# Shaping a minibinder against a DUF5071 protein

The target is a DUF5071 domain-containing protein from Enterobacterales. Its binding site spans several helices and loops, mixing aromatic and aliphatic side chains with acidic patches and a few lysines.

The target sequence, possibly one domain of the protein: MELLKKMCPEFDFGVLSPDLLSMIPKNKADTQAVQHAMRAGYPAVKPILPVLLSWLQDYNWPVAQELTPFLASIGTPLKEPVAAVLKTDDIIWKYWVLSLLVNTPDLKLATALEEELNALCRRNLQFSASLDEDQQSVNREVETLLAKLGQP

The starting binder, 86 residues long: PPLSPAGLAAAMESLIEALAEIQKPFRREANRLRREHRRRNGEPTSALSREPYRLPGPLAGFEAINDAIDDAYDKLVYEYIRRAAQ

This is the structural model for those sequences.
Amino acid sequence: MELLKKMCPEFDFGVLSPDLLSMIPKNKADTQAVQHAMRAGYPAVKPILPVLLSWLQDYNWPVAQELTPFLASIGTPLKEPVAAVLKTDDIIWKYWVLSLLVNTPDLKLATALEEELNALCRRNLQFSASLDEDQQSVNREVETLLAKLGQP
Amino acid sequence: PPLSPAGLAAAMESLIEALAEIQKPFRREANRLRREHRRRNGEPTSALSREPYRLPGPLAGFEAINDAIDDAYDKLVYEYIRRAAQ
């Protein structure tokens, strides 16, 4: 719960309408809620973006697979909630968010997150001696993004 | 303490945070097991493949444990949000 509050300190979950609540998946397989969120679209889903992003913690979930193209289509409005994910210690979640939402052909969200990507790259260099395969996957994704943005 | 509405909300927050911390190493271990299974079968071993891959056979029990933890987390988060919206 604290993570959701950190992702969306400006959003008041206590005033979510019944319509918005119906767009929040109740479990990993609740794709009906995802379809409702997709029909409503952005900016209607703005108050629940942090909850929707939390469903990308594991791309094996049916909800995550259906949400991905919709979330990717939102673009730069994802800057703040994605930046919050990149600051966590959840390596798997960081990888999926980077790979699925930030590494896009137009690079608009990546450009908006350039400072955060550079900060993450500096943190990852501190762990460069690690042979952790998940951390290496995040490191490669960040390096790829920075190269695409013209960074060393 | 958890009998009042405020006490229940605080207990739910604590449990959600605890489950989130537990989920992270379990997702890491599930990915490790999927990579090892793929290596043994001569399949691509990309650590974070976009193709869904469920562990077969004897390893399916680990997937079931992961699913149970995730299910508890999801239900608690949804119920917490629902209560906060009332």

The binder meets the site with two helices and the loop between them. All structures and effects on binding described here are computed, and none has been checked by experiment. Each variant is built on the running best, initially the starting binder, and compared with it.

## The connecting loop and its flanking helices

What does L48F do in the binder's loop, where leucine rests against the target's Ile92, Tyr95 and Trp96? The variant is predicted to bind better and becomes the running best. Phe48 keeps those neighbours and also reaches target Asp134 and Ser137, suggesting that the larger, flat ring fills this partly aromatic surface more completely.

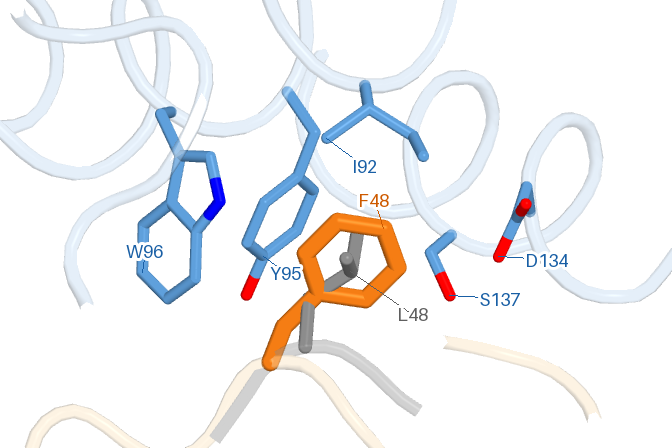
L48F, with the old side chain in gray, the new one in orange, and target Ile92, Tyr95, Trp96, Asp134 and Ser137 in blue. Throughout, dashed lines are the polar contacts of just the one model drawn; the discussion ignores those that don't recur across predictions.

How does R27L fare in the first helix, where arginine hydrogen-bonds to target Gln57 and forms a salt bridge with target Asp90? The modelled interface deteriorates sharply, so Arg27 stays. The variant cannot be placed on the target with confidence, leaving its contacts unknown. A likely cause is that leucine offers neither a charge nor a side-chain hydrogen bond.

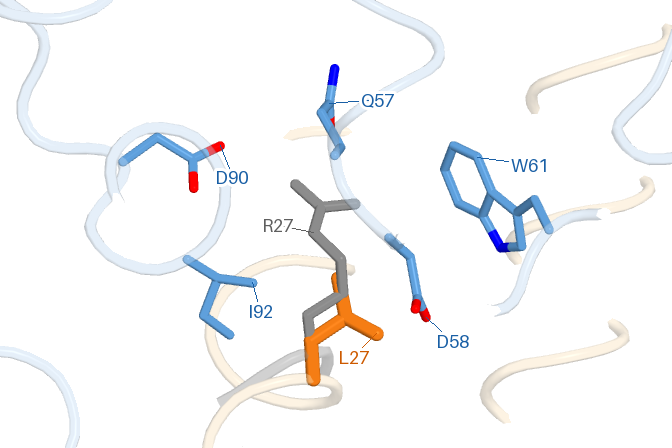
R27L beside target Gln57, Asp58, Trp61, Asp90 and Ile92.

What happens with K24R+Y78H, one substitution in each helix? Binder Lys24 pairs with the target's Asp89 and touches its Asp90, while binder Tyr78 lies against target Ile24 and Lys26. The pair is predicted to bind worse and is dropped. Arg24 and His78 keep the packing contacts, but the bridge to Asp89 disappears. That loss may matter, although the two substitutions cannot be separated here.

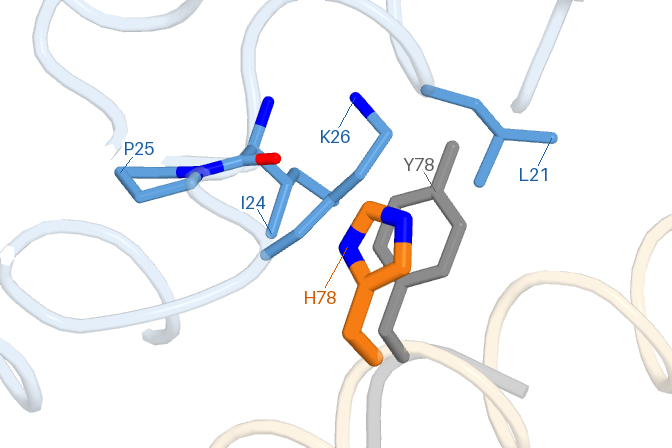
Y78H with target Leu21, Ile24, Pro25 and Lys26.

What follows from R35E, which reverses the charge of a first-helix arginine bridging to target Glu133 and Asp134? Predicted binding is far worse, and the arginine remains. Glu35 puts a negative charge beside Glu133, and the binder's Arg27, Asn31 and Arg39 also lose polar contacts. Repulsion from this acidic patch probably unsettles a whole stretch of the helix.

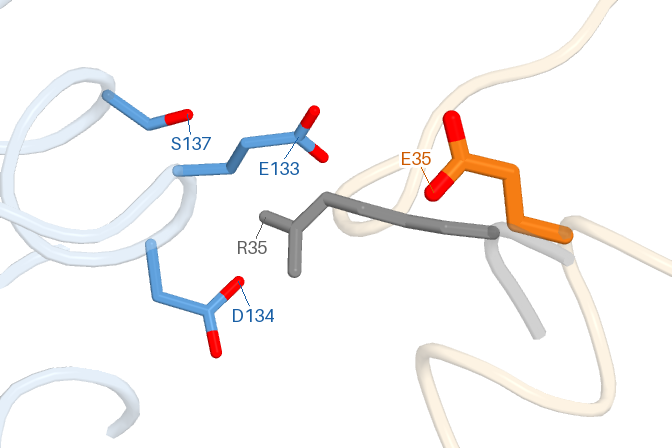
R35E facing target Glu133, Asp134 and Ser137.

How does the binder respond to E13Q+D74P? Its Glu13, in the first helix, touches target Met1; its Asp74, in the second, contacts target Asn27 and Trp55 and pairs with target Lys28. Predicted binding is about the same, and the running best stands. Both new residues keep the packing. Pro74 cannot form a salt bridge, and binder Asp70 loses its own to Lys28, but binder Asp71 picks up that lysine and may compensate.

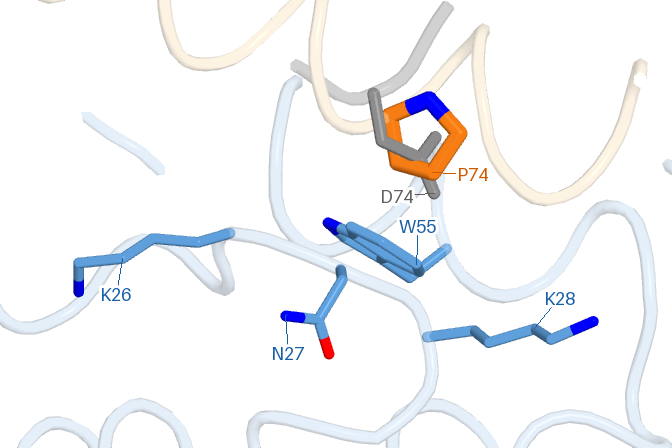
D74P near target Lys26, Asn27, Lys28 and Trp55.

What about two conservative substitutions, R35K+Y78F? Binder Arg35 both packs against target Glu133 and bridges to the acidic patch, while binder Tyr78 meets target Ile24 and Lys26. This variant is predicted to bind far worse and is set aside. Phe78 keeps its neighbours, and Lys35 keeps the salt bridges but loses the packing. Arginine's broad guanidinium group may supply more than charge, though this pair alone cannot assign the loss.

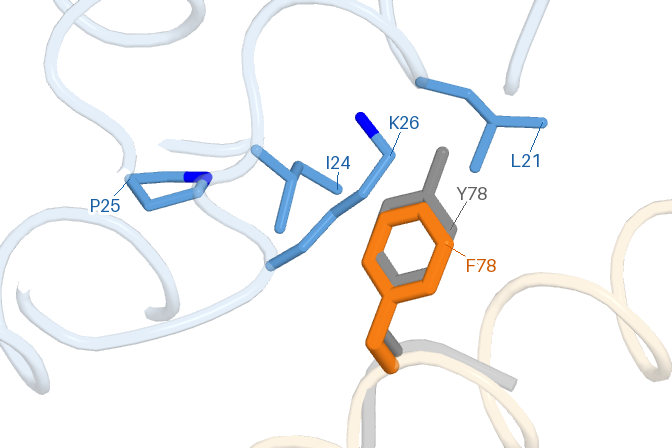
Y78F next to target Leu21, Ile24, Pro25 and Lys26.

What does R50Y+P52T do to the binder's loop? Arg50 lies against target Tyr59 and Leu100 and hydrogen-bonds to the side chain and backbone of target Ser99; Pro52 only grazes target Asn60 and Gln65. The modelled interface deteriorates greatly, and neither substitution is kept. Tyr50 retains only the Tyr59 contact, while Thr52 stays peripheral. The lost hydrogen bonds are a plausible cause, though the effect of P52T cannot be separated out.

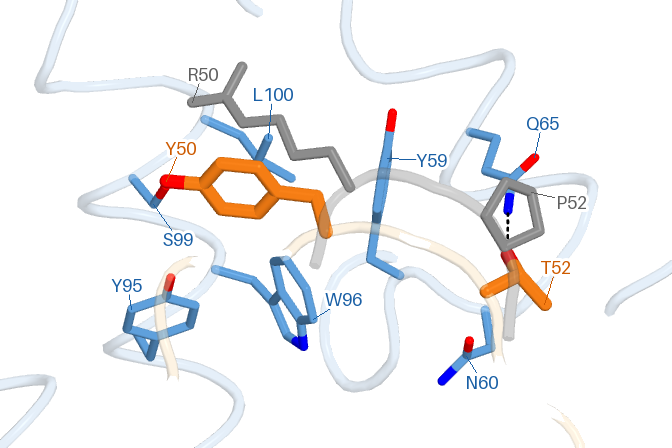
R50Y+P52T among target residues including Tyr59, Asn60, Gln65, Ser99 and Leu100.

## Along the two helices

Near the end of the binder's second helix, what comes of Y78V+Y80M? Tyr78 contacts target Ile24 and Lys26, and Tyr80 contacts target Met1. The variant is predicted to bind worse, so both tyrosines stay. Met80 still meets Met1, whereas Val78 reaches only Lys26. Valine's modest tendency to form helices or the missing ring at position 80 could contribute, but neither is tested alone.

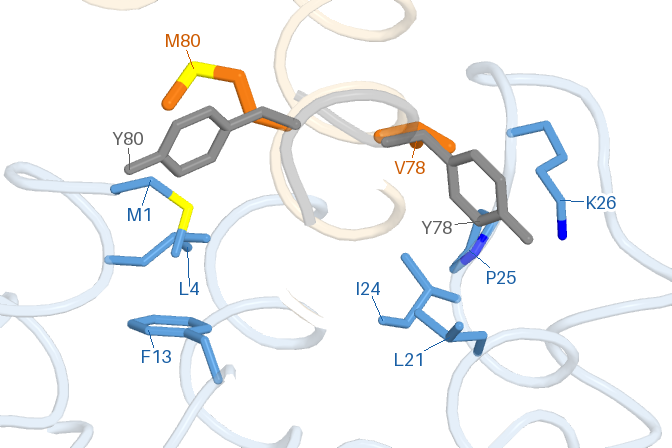
Y78V+Y80M with target residues including Met1, Phe13, Ile24 and Lys26.

What is the effect of Q23R, at a first-helix glutamine with no consistent partner on the target? The modelled interface improves, and Q23R joins L48F in the running best. Arg23 hydrogen-bonds to target Gln57, while binder Arg27 shifts its hydrogen bond to that residue's backbone and touches target Ile92. Arginine's longer reach seems to bring another polar partner within range.

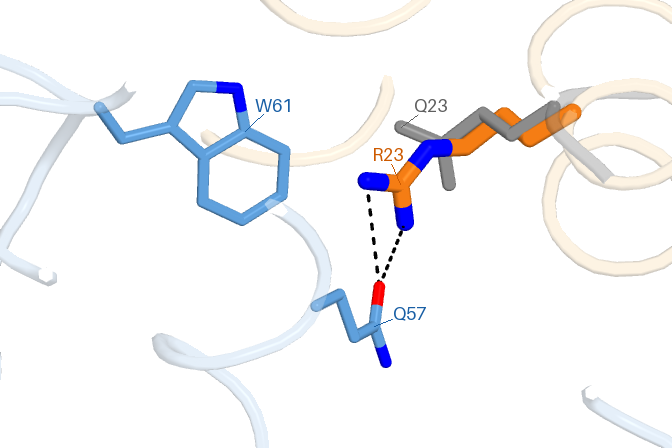
Q23R alongside target Gln57 and Trp61.

How does S49T+D67H compare? In the binder's loop, Ser49 brushes target Asn60 and Trp96; in its second helix, Asp67 pairs with target Lys28. Predicted binding hardly moves, and the pair is not adopted. The backbone of Thr49 hydrogen-bonds to Asn60, and His67 trades the salt bridge for contact with target Trp61. Binder Arg27 also loses its bridge to target Asp90, so gains and losses may cancel.

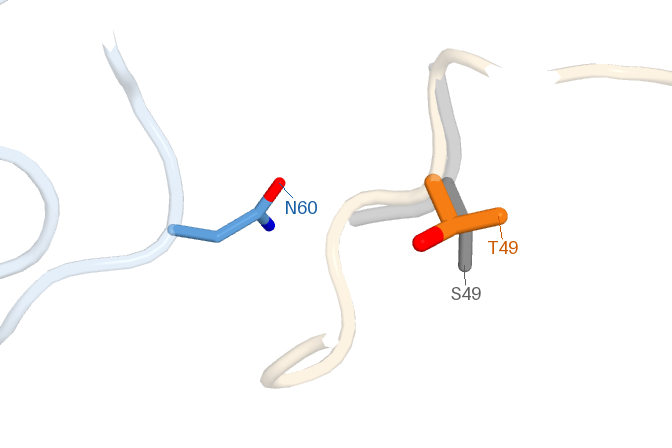
S49T beside target Asn60.

What does I16Y bring to the first helix, where isoleucine has no lasting contact with the target? The modelled interface deteriorates, and Ile16 is retained. Tyr16 touches target Leu3, and the binder's Ile81 and Ala85 gain contacts too. These additions do not explain the result, but they show that touching more of the target need not improve a prediction.

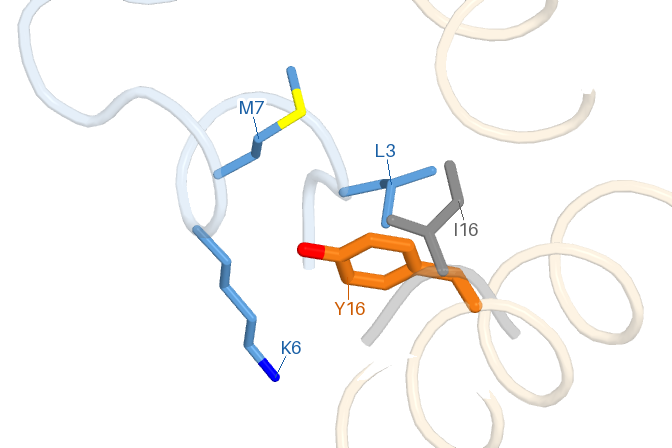
I16Y near target Leu3, Lys6 and Met7.

What does Y78F do by itself? Binder Tyr78 now hydrogen-bonds to the backbone of target Leu21 and sits against that residue and target Ile24 and Lys26. The variant is predicted to bind about as well, leaving the running best unchanged. Phe78 keeps the packing without the hydrogen bond, so the hydroxyl looks dispensable. This points to R35K as the likelier culprit in R35K+Y78F, although that variant lacks Arg23.

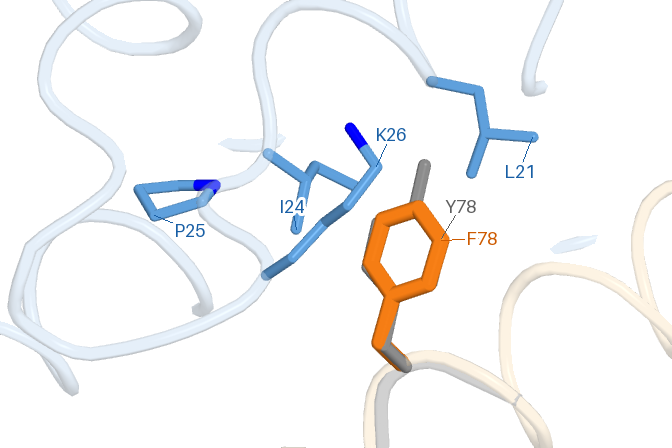
Y78F against target Leu21, Ile24, Pro25 and Lys26.

## Nonpolar patches and the interface rim

What happens when F48I+I81E alters two nonpolar contacts? Binder Phe48 covers the target patch around Ile92, Tyr95 and Trp96, and binder Ile81, in the second helix, meets target Phe13 and Ile24. Binding is predicted to be far worse, and the variant is discarded. No reliable bound arrangement emerges. Isoleucine may underfill the first patch, and glutamate would bring a charge to the greasy second one; either or both could be responsible.

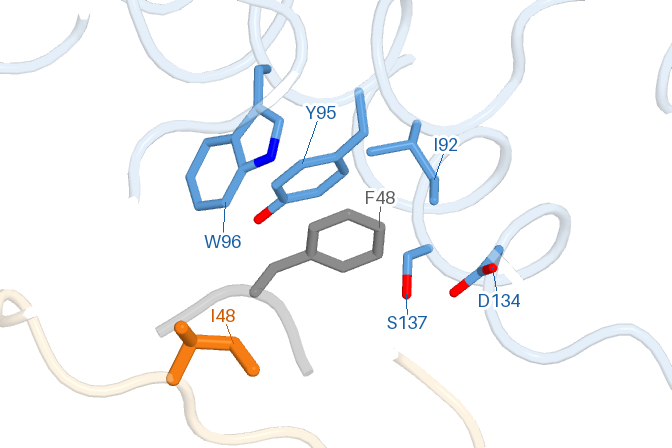
F48I laid onto the earlier design's pose, with target Ile92, Tyr95, Trp96, Asp134 and Ser137.

How does E13Y+Y78F fare? Binder Glu13 only skims target Met1, while binder Tyr78 meets target Leu21, Ile24 and Lys26. The modelled interface is about as good as before, and neither substitution goes forward. Tyr13 reaches target Glu2 and Leu3, while Phe78 keeps Ile24 and Lys26 but loses Leu21. Extra contact near the target's N-terminus appears to offer little.

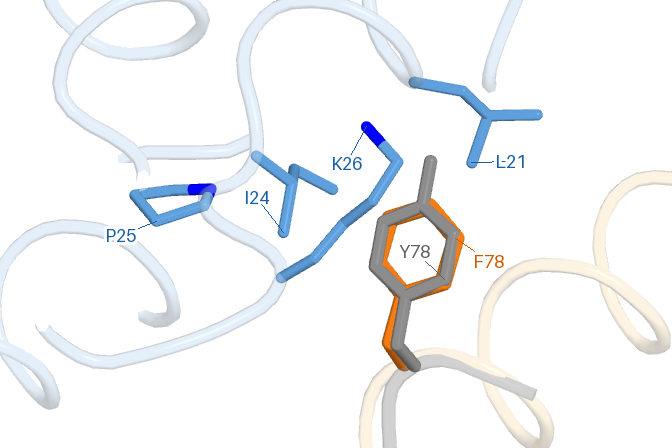
Y78F, from E13Y+Y78F, with target Leu21, Ile24, Pro25 and Lys26.

What comes of E29I+P44D, in the first helix and the loop, where neither original residue consistently touches the target? The variant is predicted to bind better, and both substitutions enter the running best. The new residues also lack steady partners. Elsewhere, binder Arg34 gains a salt bridge to target Asp58, binder Asn31 meets target Ile92, and binder Arg50 meets target Trp96, while the binder's Arg23 and Arg27 lose their hydrogen bonds to target Gln57. The benefit is probably indirect, and neither substitution can be credited alone.

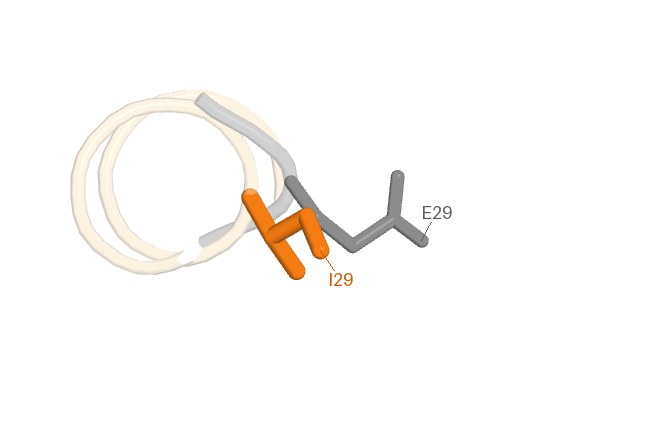
E29I, with no target residue close enough to be drawn.

What does R34K do to the first-helix arginine that now pairs with target Asp58? Predicted binding is essentially unchanged, and Arg34 stays. Lys34 has no regular contact with the target, but binder Arg27 regains its bond to the backbone of target Gln57, and the backbone of binder Ser46 bonds to target Ser137 and Arg140. The salt bridge seems either minor or replaceable.

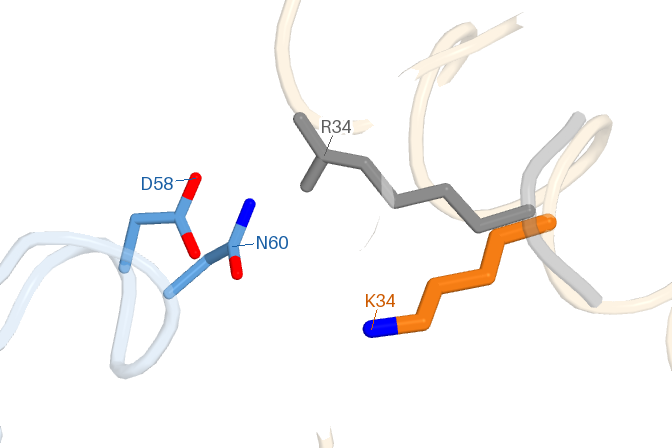
R34K near target Asp58 and Asn60.

How does P52A affect the loop, where proline lightly brushes target Asn60 and Gln65? The modelled interface holds level, and the running best keeps its proline. Ala52 grazes the same residues, suggesting that the rigid ring is not essential. That makes R50Y the stronger suspect in R50Y+P52T, though threonine may behave differently from alanine.

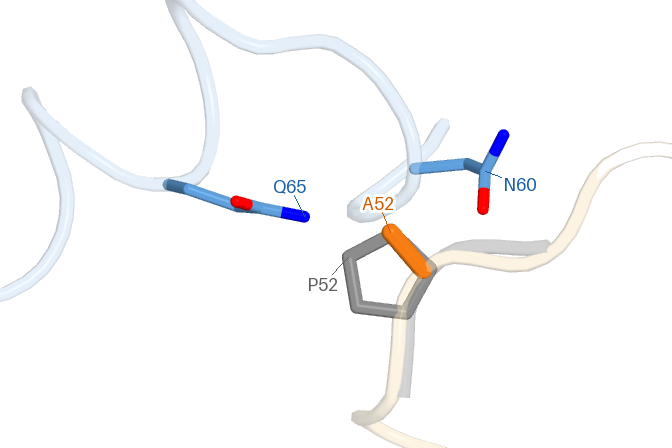
P52A beside target Asn60 and Gln65.

What about D67P, at the second-helix aspartate paired with target Lys28? The variant is predicted to bind worse and is dropped. Pro67 has no lasting target contact, and the loop's interactions shift: the binder's Ser46 and Phe48 gain backbone hydrogen bonds, while its Arg50 and Tyr53 lose contacts. Since S49T+D67H gives up the same bridge without a net cost, proline's tendency to distort helices may be the problem.

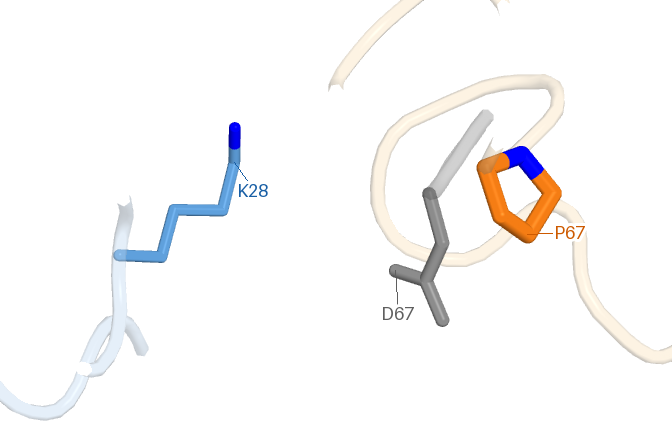
D67P facing target Lys28.

What follows from Y78Q, where the binder's tyrosine bonds to the backbone of target Leu21 and rests on target Ile24 and Lys26? Predicted binding stays about the same, and Tyr78 is retained. Gln78 touches only Lys26, and the binder's Asp74 and Ala85 also lose packing contacts. Those losses seem to cost little, implying that this position does not require a ring.

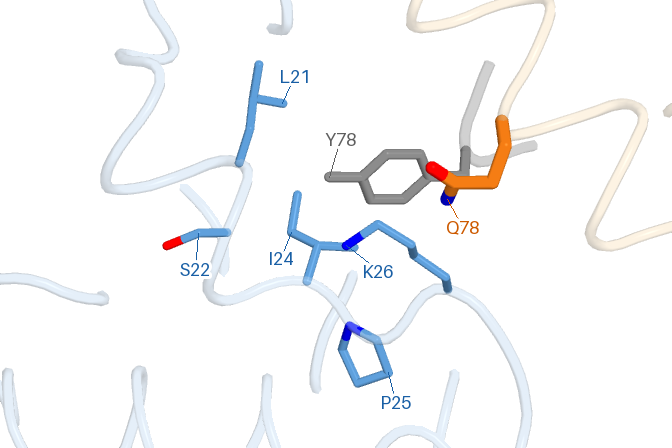
Y78Q with target Leu21, Ser22, Ile24, Pro25 and Lys26.

## The interface as a whole

The overall best design carries Q23R+E29I+P44D+L48F. It is predicted to bind far better than the starting binder, with a confidently modelled interface.

Its sequence: PPLSPAGLAAAMESLIEALAEIRKPFRRIANRLRREHRRRNGEDTSAFSREPYRLPGPLAGFEAINDAIDDAYDKLVYEYIRRAAQ

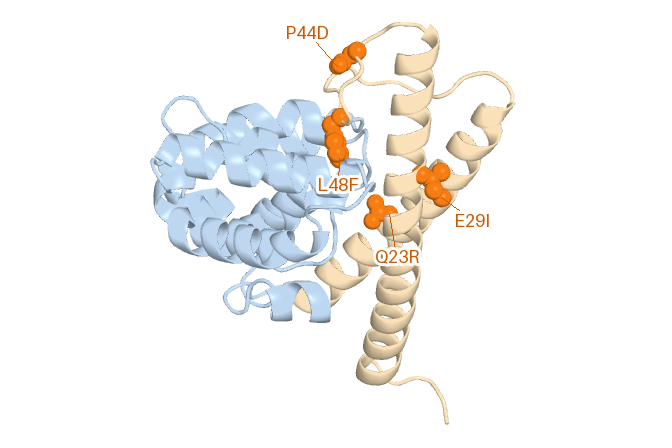
The final complex, with the target pale blue, the binder pale orange and the side chains changed by Q23R+E29I+P44D+L48F as orange spheres.

The predictions favor a positively charged face on the binder's first helix. Its Lys24 and Arg27 pair with the target's Asp89 and Asp90, and its Arg28, Arg35 and Arg39 cover the target's acidic stretch from Asp132 to Asp134. The evidence for arginine is clearest at positions 27 and 35. Arginine at 23 also helps when introduced, although its hydrogen bond does not persist.

In the binder's loop, the models prefer phenylalanine at 48, against target Ile92, Tyr95 and Trp96, and probably arginine at 50, bonded to target Ser99. The second helix offers aspartates to target Lys28 and a nonpolar Ile81 to target Phe13 and Val51. Binder positions 13, 34, 52 and 78 tolerate some change, and E29I+P44D helps as a pair without steady contacts of its own.

The predictions argue against making binder position 27 nonpolar, reversing the charge at 35, or putting tyrosine at 16 or proline at 67. Less certainly, because they appear only alongside other substitutions, lysine at 35, isoleucine at 48, tyrosine at 50 and glutamate at 81 are also best avoided.